The target is an ASX DEUBAD domain-containing protein from Pleosporales.

Target sequence: MSLTAGISKPNKRPRTPRRPLSQRNPALALKVSQMRLAIAPIVHVLSGQPAPDFPPSMLHLFLLTEPQLDRLARFYSQAELSELTHQYPQTMDWDRPFLSTDPALPENCRLADLERLKIKMRMFARFIGMRGADTPTWEYERQVEILGNMIGRSVRDEESALRKYYWGPGARP

Starting minibinder sequence: SRFSSLDASQAGFDFNKFKDRSVASFSGATSLRDKLFAIFRLFLRMTGDDEGLSPEELREDFREFRKLVFPQ

Co-folded model of the target and the binder:
């Protein structure tokens, strides 16, 4: 006796009414609660006021742009060394050569925008006392690479200038 | 308050790992809405539920996600 039972064809099903997302995905809801964690602001050592654009939560920290991070660094005297810089328990190293955006530098002497944002965000996170914001290996490796490229370029430029000085235009070593 | 320590790492939150993932997810995003969507998608991947959602379900869940992030 042959079976003639057909398999029900899948059809456009009405969408099942959906429970709230927090109930359907409690692991996601936990991550949202972590993003909502408040950040106690760092106050300026002279005025006692926080920066006007200080991020009030973890989410706001991760949404900071590079110009916003630069303004925060300037507000807390971390963009350039001053008498106030070391009155904070942590410092941001904003004036490091490998962070330069000088358009005269070749591409191999500058960080990509995304890399620089990641590094600046981490430096700010450490400044505000966030645990786990120590420099990761990839940042060290990129810093060494960039600085090495800058040094190599400077050596070649000095050699070229010395050749012009000693031999004049058109001379070949 | 100057020495405020955040407890995110004590809750199993790895700041550097999340920062590196989240900033990469923002690549090309220019608006707050697009950045929030990138974070939403990252969280779906991290919780194992980023597959099988229809575009309609994604839009609904993203709307709820935004309400969870910015409650009234």
């Amino acid at each position: 006796m042959s079976l003639t039972a057909g398999i029900s064809k899948p059809n456009k099903r009405p969408r099942t009414p959906r429970r709230p997302l927090s109930q359907r995905n409690p692991a996601l809801a936990l991550k949202v609660s972590q993003m909502r964690l408040a950040i106690a602001p760092i106050v300026h050592v002279l005025s006692g006021q926080p920066a006007p654009d200080f991020p009030p939560s973890m989410l706001h920290l991760f949404l900071l742009t590079e110009p916003q991070l630069d303004r925060l660094a300037r507000f807390y005297s971390q963009a350039e060394l001053s008498e106030l810089t070391h009155q904070y328990p942590q410092t941001m190293d904003w004036d490091r050569p490998f962070l330069s955006t000088d358009p005269a530098l070749p591409e191999n002497c500058r960080l990509a925008d995304l890399e620089r944002l990641k590094i600046k965000m981490r430096m700010f996170a450490r400044f505000i006392g966030m645990r786990g914001a120590d420099t990761p290996t990839w940042e060290y490796e990129r810093q060494v690479e960039i600085l090495g490229n800058m040094i190599g370029r400077s050596v070649r430029d000095e050699e070229s200038a010395l050749r012009k000085y000693y031999w004049g235009p058109g001379a070949r070593p | 308050s100057r020495f405020s320590s955040l407890d995110a790492s004590q809750a199993g939150f790895d700041f550097n790992k999340f920062k590196d993932r989240s900033v990469a997810s923002f690549s090309g995003a220019t608006s707050l809405r697009d950045k929030l969507f990138a974070i939403f998608r990252l969280f779906l991947r991290m919780t194992g539920d980023d597959e099988g959602l229809s575009p309609e379900e994604l839009r609904e869940d993203f709307r709820e996600f935004r309400k969870l992030v910015f409650p009234q």

Every structure and outcome here is a computed prediction, not a laboratory measurement.

Adding K35H to the binder should make binding weaker. In binder helix 3, K35 rests against target L63, whereas histidine only grazes target L63, L64 and T65. Binder L36 picks up target L63, but binder F26 loses both F62 and L63. Lysine's long, flexible stem may suit this nonpolar patch better than a short ring. The starting design remains the baseline.

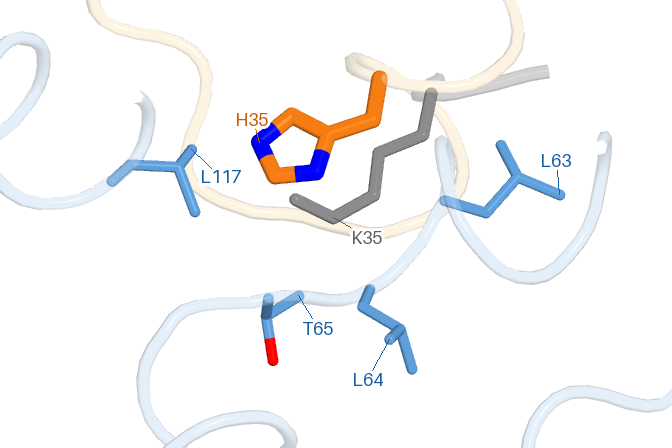
K35H, with the old side chain in gray, the new one in orange, and target L63, L64, T65 and L117 in blue. Dashes in these pictures mark polar contacts in a single prediction; some don't hold up in repeat predictions, and the text doesn't count them.

For the binder carrying F15L+D49E, predicted association with the target is disfavored relative to the baseline. F15, in binder helix 2, nestles among target L61, F62, R122, A125, M130 and A133; leucine reaches only F62 and R122. Neighboring binder N16 also loses its hydrogen bonds to the target backbone. Binder loop position 49 just brushes target N25 with either acid, so an underfilled pocket is the likelier cause, though neither replacement is tested alone. Both are dropped.

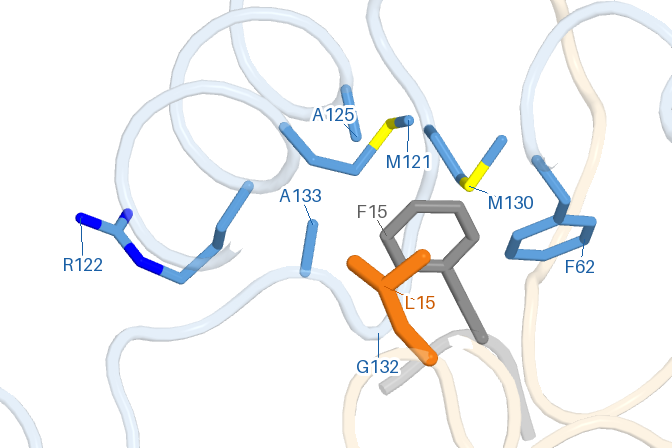
F15L among target F62, R122, A125, M130 and A133.

Introduce I39K+E57Q and what you get is a large predicted decline in binding. In the baseline, I39 of binder helix 3 lies at the edge of target L59 and L63, while E57 of helix 4 contacts target R18 and hydrogen-bonds to it through its own backbone. The new design cannot be placed reliably on the target, so its contacts are unknown. A charge beside two leucines is a plausible problem, but that is conjecture. The baseline stands.

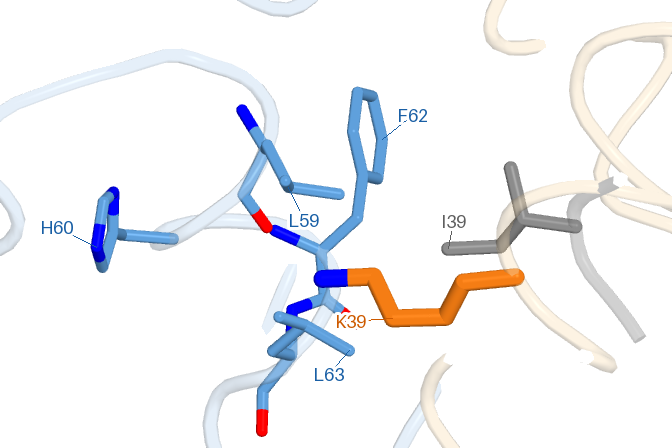
I39K, overlaid on the earlier design's pose, near target L59, H60, F62 and L63.

The F3N+K19L design, set against the baseline, is predicted to be a stronger binder. Binder loop position 3 leaves target P89 for A40, where asparagine hydrogen-bonds to the backbone. In binder helix 2, L19 keeps lysine's packing against target F62, K118, M121 and R122, giving up a salt bridge to E139 and a hydrogen bond to the K118 backbone. Leucine may suit a site lined by nonpolar groups and the stems of positive residues, although the two effects cannot be separated. Both replacements enter the baseline.

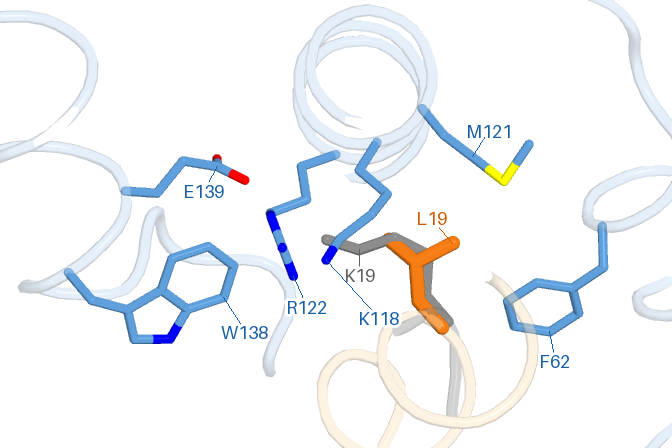
K19L with target F62, K118, M121, R122 and E139.

Following F15Y+F18L+F43Y+L68W, this binder is expected to hold the target less tightly. In binder helix 2, Y15 trades target R122 for L61, and L18 keeps target F62 but loses M35. Y43 in helix 3 retains the same partners, while W68 in helix 4 spreads across target L21, S22, L28, A29 and V32. A hydroxyl in a nonpolar pocket or the lost ring at binder position 18 might outweigh that added surface, but no single cause is isolated. None is kept.

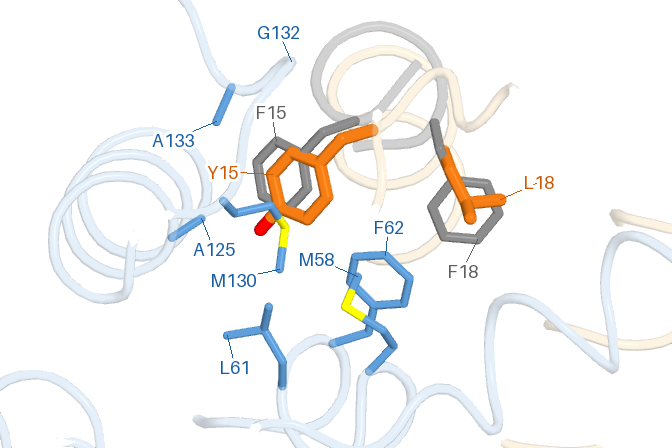
F15Y+F18L beside target M58, L61, F62, A125, M130 and A133.

Honestly, the N3H design looks like a wash in the prediction. Binder N3 touches target A40 and hydrogen-bonds to its backbone, while histidine finds no lasting partner. Those loop contacts therefore seem dispensable at this stage. The baseline keeps N3.

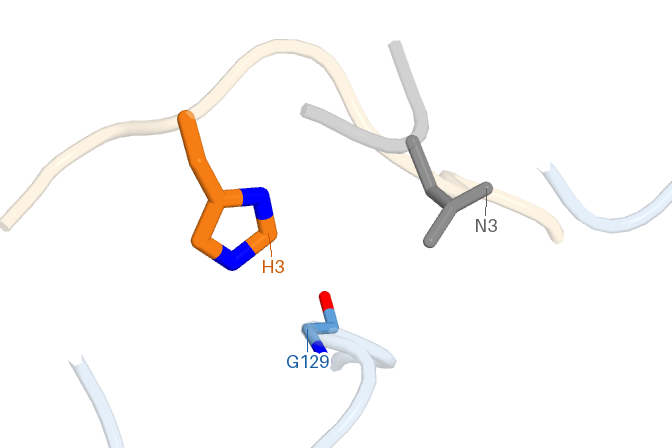
N3H near target G129, with the old binder overlaid on the new pose.

Adding Q10L+M46Q should make binding tighter, according to the prediction. In binder helix 1, Q10 lies against target M130 and R131, bonding to the latter's backbone; leucine instead settles against Q34, L37 and M58. In binder helix 3, Q46 preserves methionine's contact with target K31 and adds a hydrogen bond to it. Each plausibly matches its surroundings, a hydrocarbon on a largely nonpolar patch and an amide beside a lysine. They are carried forward together.

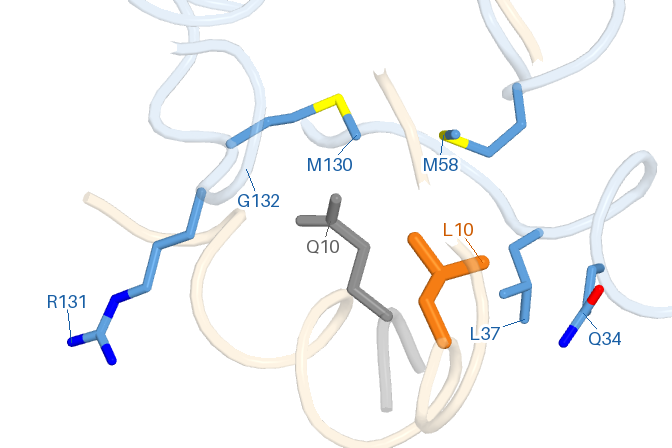
Q10L with target Q34, L37, M58, M130 and R131.

For the binder carrying L36E, modelled association is favored over the baseline. This helix 3 position shifts from target L59 to L63, while binder I39 takes up L59 and binder K35 releases L63. Farther away, binder L6 gains target M130 and binder F13 gains target M58. The glutamate forms no salt bridge with the target, so its own contacts do not explain the gain; the interface may simply settle differently. E36 joins the baseline.

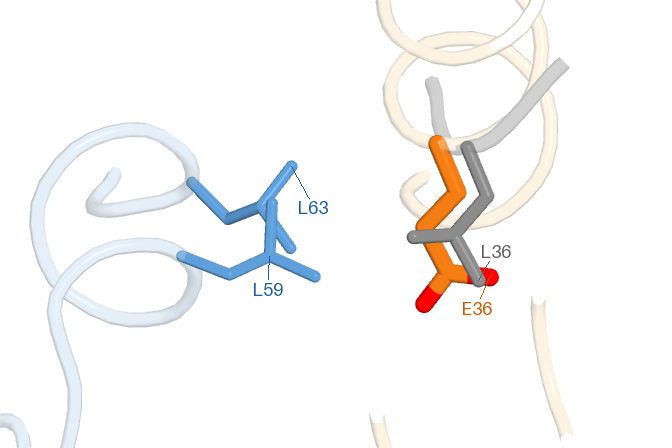
L36E beside target L59 and L63.

Introduce R2H+D7N+S9R+D49A and the result is a computed improvement in binding. Where binder R2 only skims target A40, H2 lies against A40 and I42 and hydrogen-bonds to the backbones of A40 and P41. In binder helix 1, N7 keeps aspartate's contact with target R131, adds M130, and bonds to the backbones of G129 and R131. Binder R9 touches target L37 as serine does, while binder A49 gives up a hydrogen bond to target N25. Pairing with exposed loop backbone is a reasonable explanation, but the credit belongs to the set, which is adopted whole.

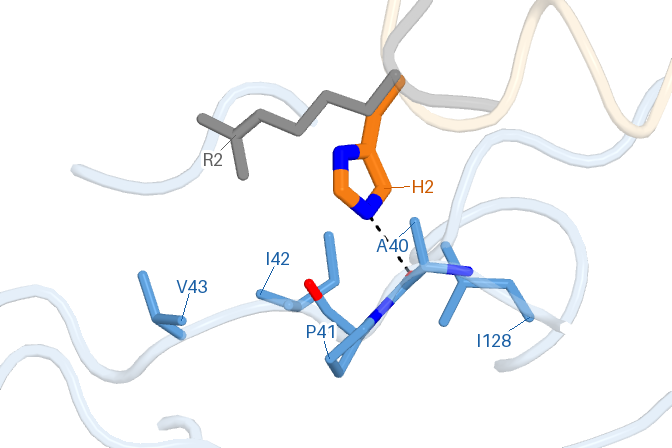
R2H with target A40, P41, I42, V43 and I128.

Set against the baseline, the L6Y+L19I design is a weaker binder in the model. L6 of binder helix 1 fits against target L37, I39 and M58, whereas tyrosine moves to A40 and I42, and binder H2 loses its bonds to that loop's backbone. Binder I19 keeps all of leucine's partners. The bulky tyrosine may be displacing H2, though isoleucine's lower preference for helices could also matter. Neither replacement is retained.

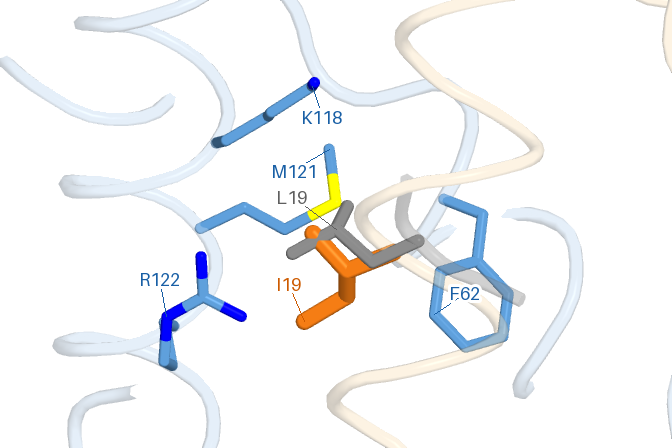
L19I among target F62, K118, M121 and R122.

Following N16Q+E51K, this binder is predicted to bind about as tightly as the baseline. In binder helix 2, glutamine loses contact with target A133 but reproduces asparagine's hydrogen bonds to R122 and the backbones of G132 and D134. Binder loop position 51 has no consistent target partner with either charge. The preserved bonds probably account for the even result, and the baseline is unchanged.

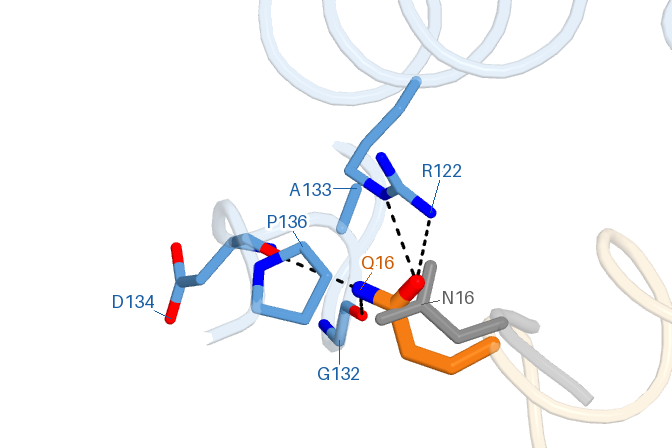
N16Q with target R122, G132, A133 and D134.

Honestly, the D20S+L68V design looks like a big step backward in predicted binding. D20 in binder helix 2 forms salt bridges with target K118 and R122, while serine scarcely reaches K118. In binder helix 4, V68 keeps the backbone hydrogen bond to target R36 and adds contact with V32. Binder H2 also loses its bonds to target A40 and P41. The missing negative charge is the main suspect, although this pair alone cannot establish it. Both are set aside.

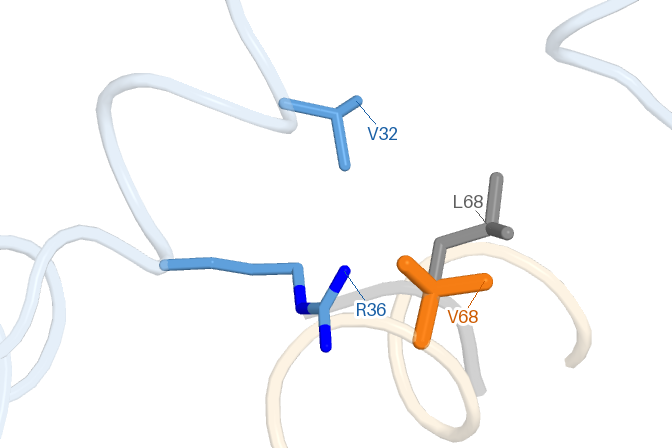
L68V beside target V32 and R36.

Adding S27K+L68V should leave predicted binding about the same. Binder loop residue S27 has no stable target contact, and lysine merely brushes target L114. Binder V68 lies against target V32 and R36 and keeps its bond to R36, which uses the binder's backbone and so needs no particular side chain. Valine appears tolerated, pointing toward D20S as the source of the previous loss. The baseline stays as it is.

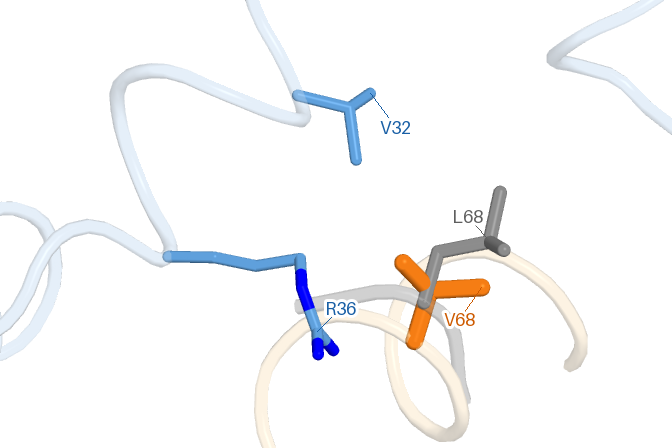
L68V with target V32 and R36.

For the binder carrying N16Q alone, computed association is on par with the baseline. The longer amide again bonds to target R122 and the backbones of G132 and D134. This position evidently accommodates either length, and E51K is unlikely to be masking an effect in the earlier pair. N16 stays.

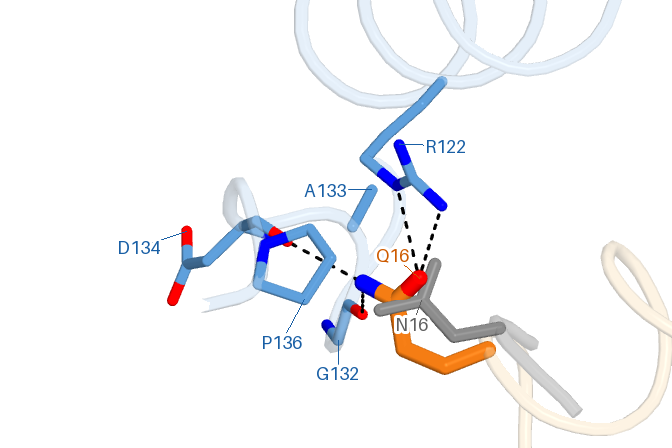
N16Q beside target R122, G132, D134 and P136.

Introduce D20S by itself and you get a steep decline in predicted binding. The salt bridges to target K118 and R122 disappear, and distant binder H2 again loses its hold on target A40 and P41. This replacement is thus enough to cause a large loss without L68V. An acid between the two positive residues probably helps seat the whole binder, so D20 is kept.

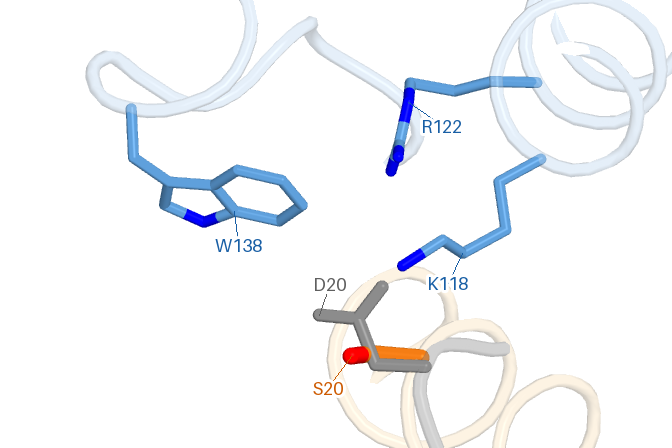
D20S with target K118, R122 and W138.

The best design overall carries R2H+F3N+D7N+S9R+Q10L+K19L+L36E+M46Q+D49A. It is predicted to bind far better than the start, with a confidently modelled interface.

Final sequence: SHNSSLNARLAGFDFNKFLDRSVASFSGATSLRDKEFAIFRLFLRQTGADEGLSPEELREDFREFRKLVFPQ

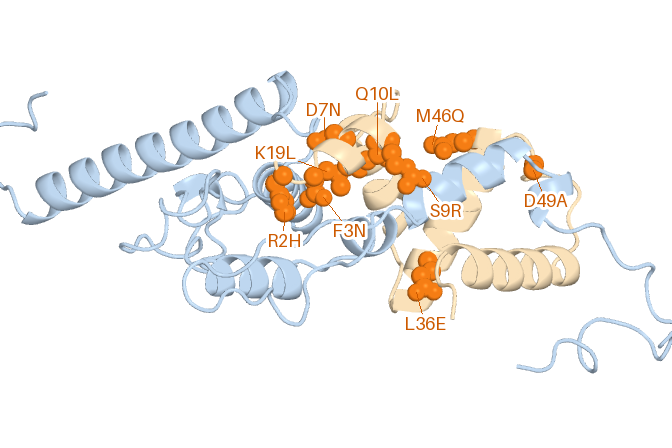
The final complex, with the target in pale blue, the binder in pale orange, and side chains that differ from the start as orange spheres.

The predictions most clearly favor an acid at binder position 20, facing target K118 and R122. Around it, they favor nonpolar side chains on the surface centered on target F62, supplied by binder F13, F15, F18 and L19, with an amide of either length at position 16 bonding to the target backbone.

Near the binder's N-terminus, the favored design sets L6 and L10 against target L37 and M58, while H2 and N7 hydrogen-bond to target loops, though the evidence comes from grouped replacements. In helix 3, glutamate is favored over leucine at position 36, and binder F43, Q46 and T47 cover the region around target L28 and K31. Binder E60 and D61, never varied, pair with target R18.

Binder positions 3, 27 and 51 appear tolerant, as does valine at 68. Above all, the predictions argue against serine in place of binder D20. They also disfavor histidine at 35 and, less certainly, lysine at 39, tyrosine at 6, and replacing the phenylalanines at 15 and 18.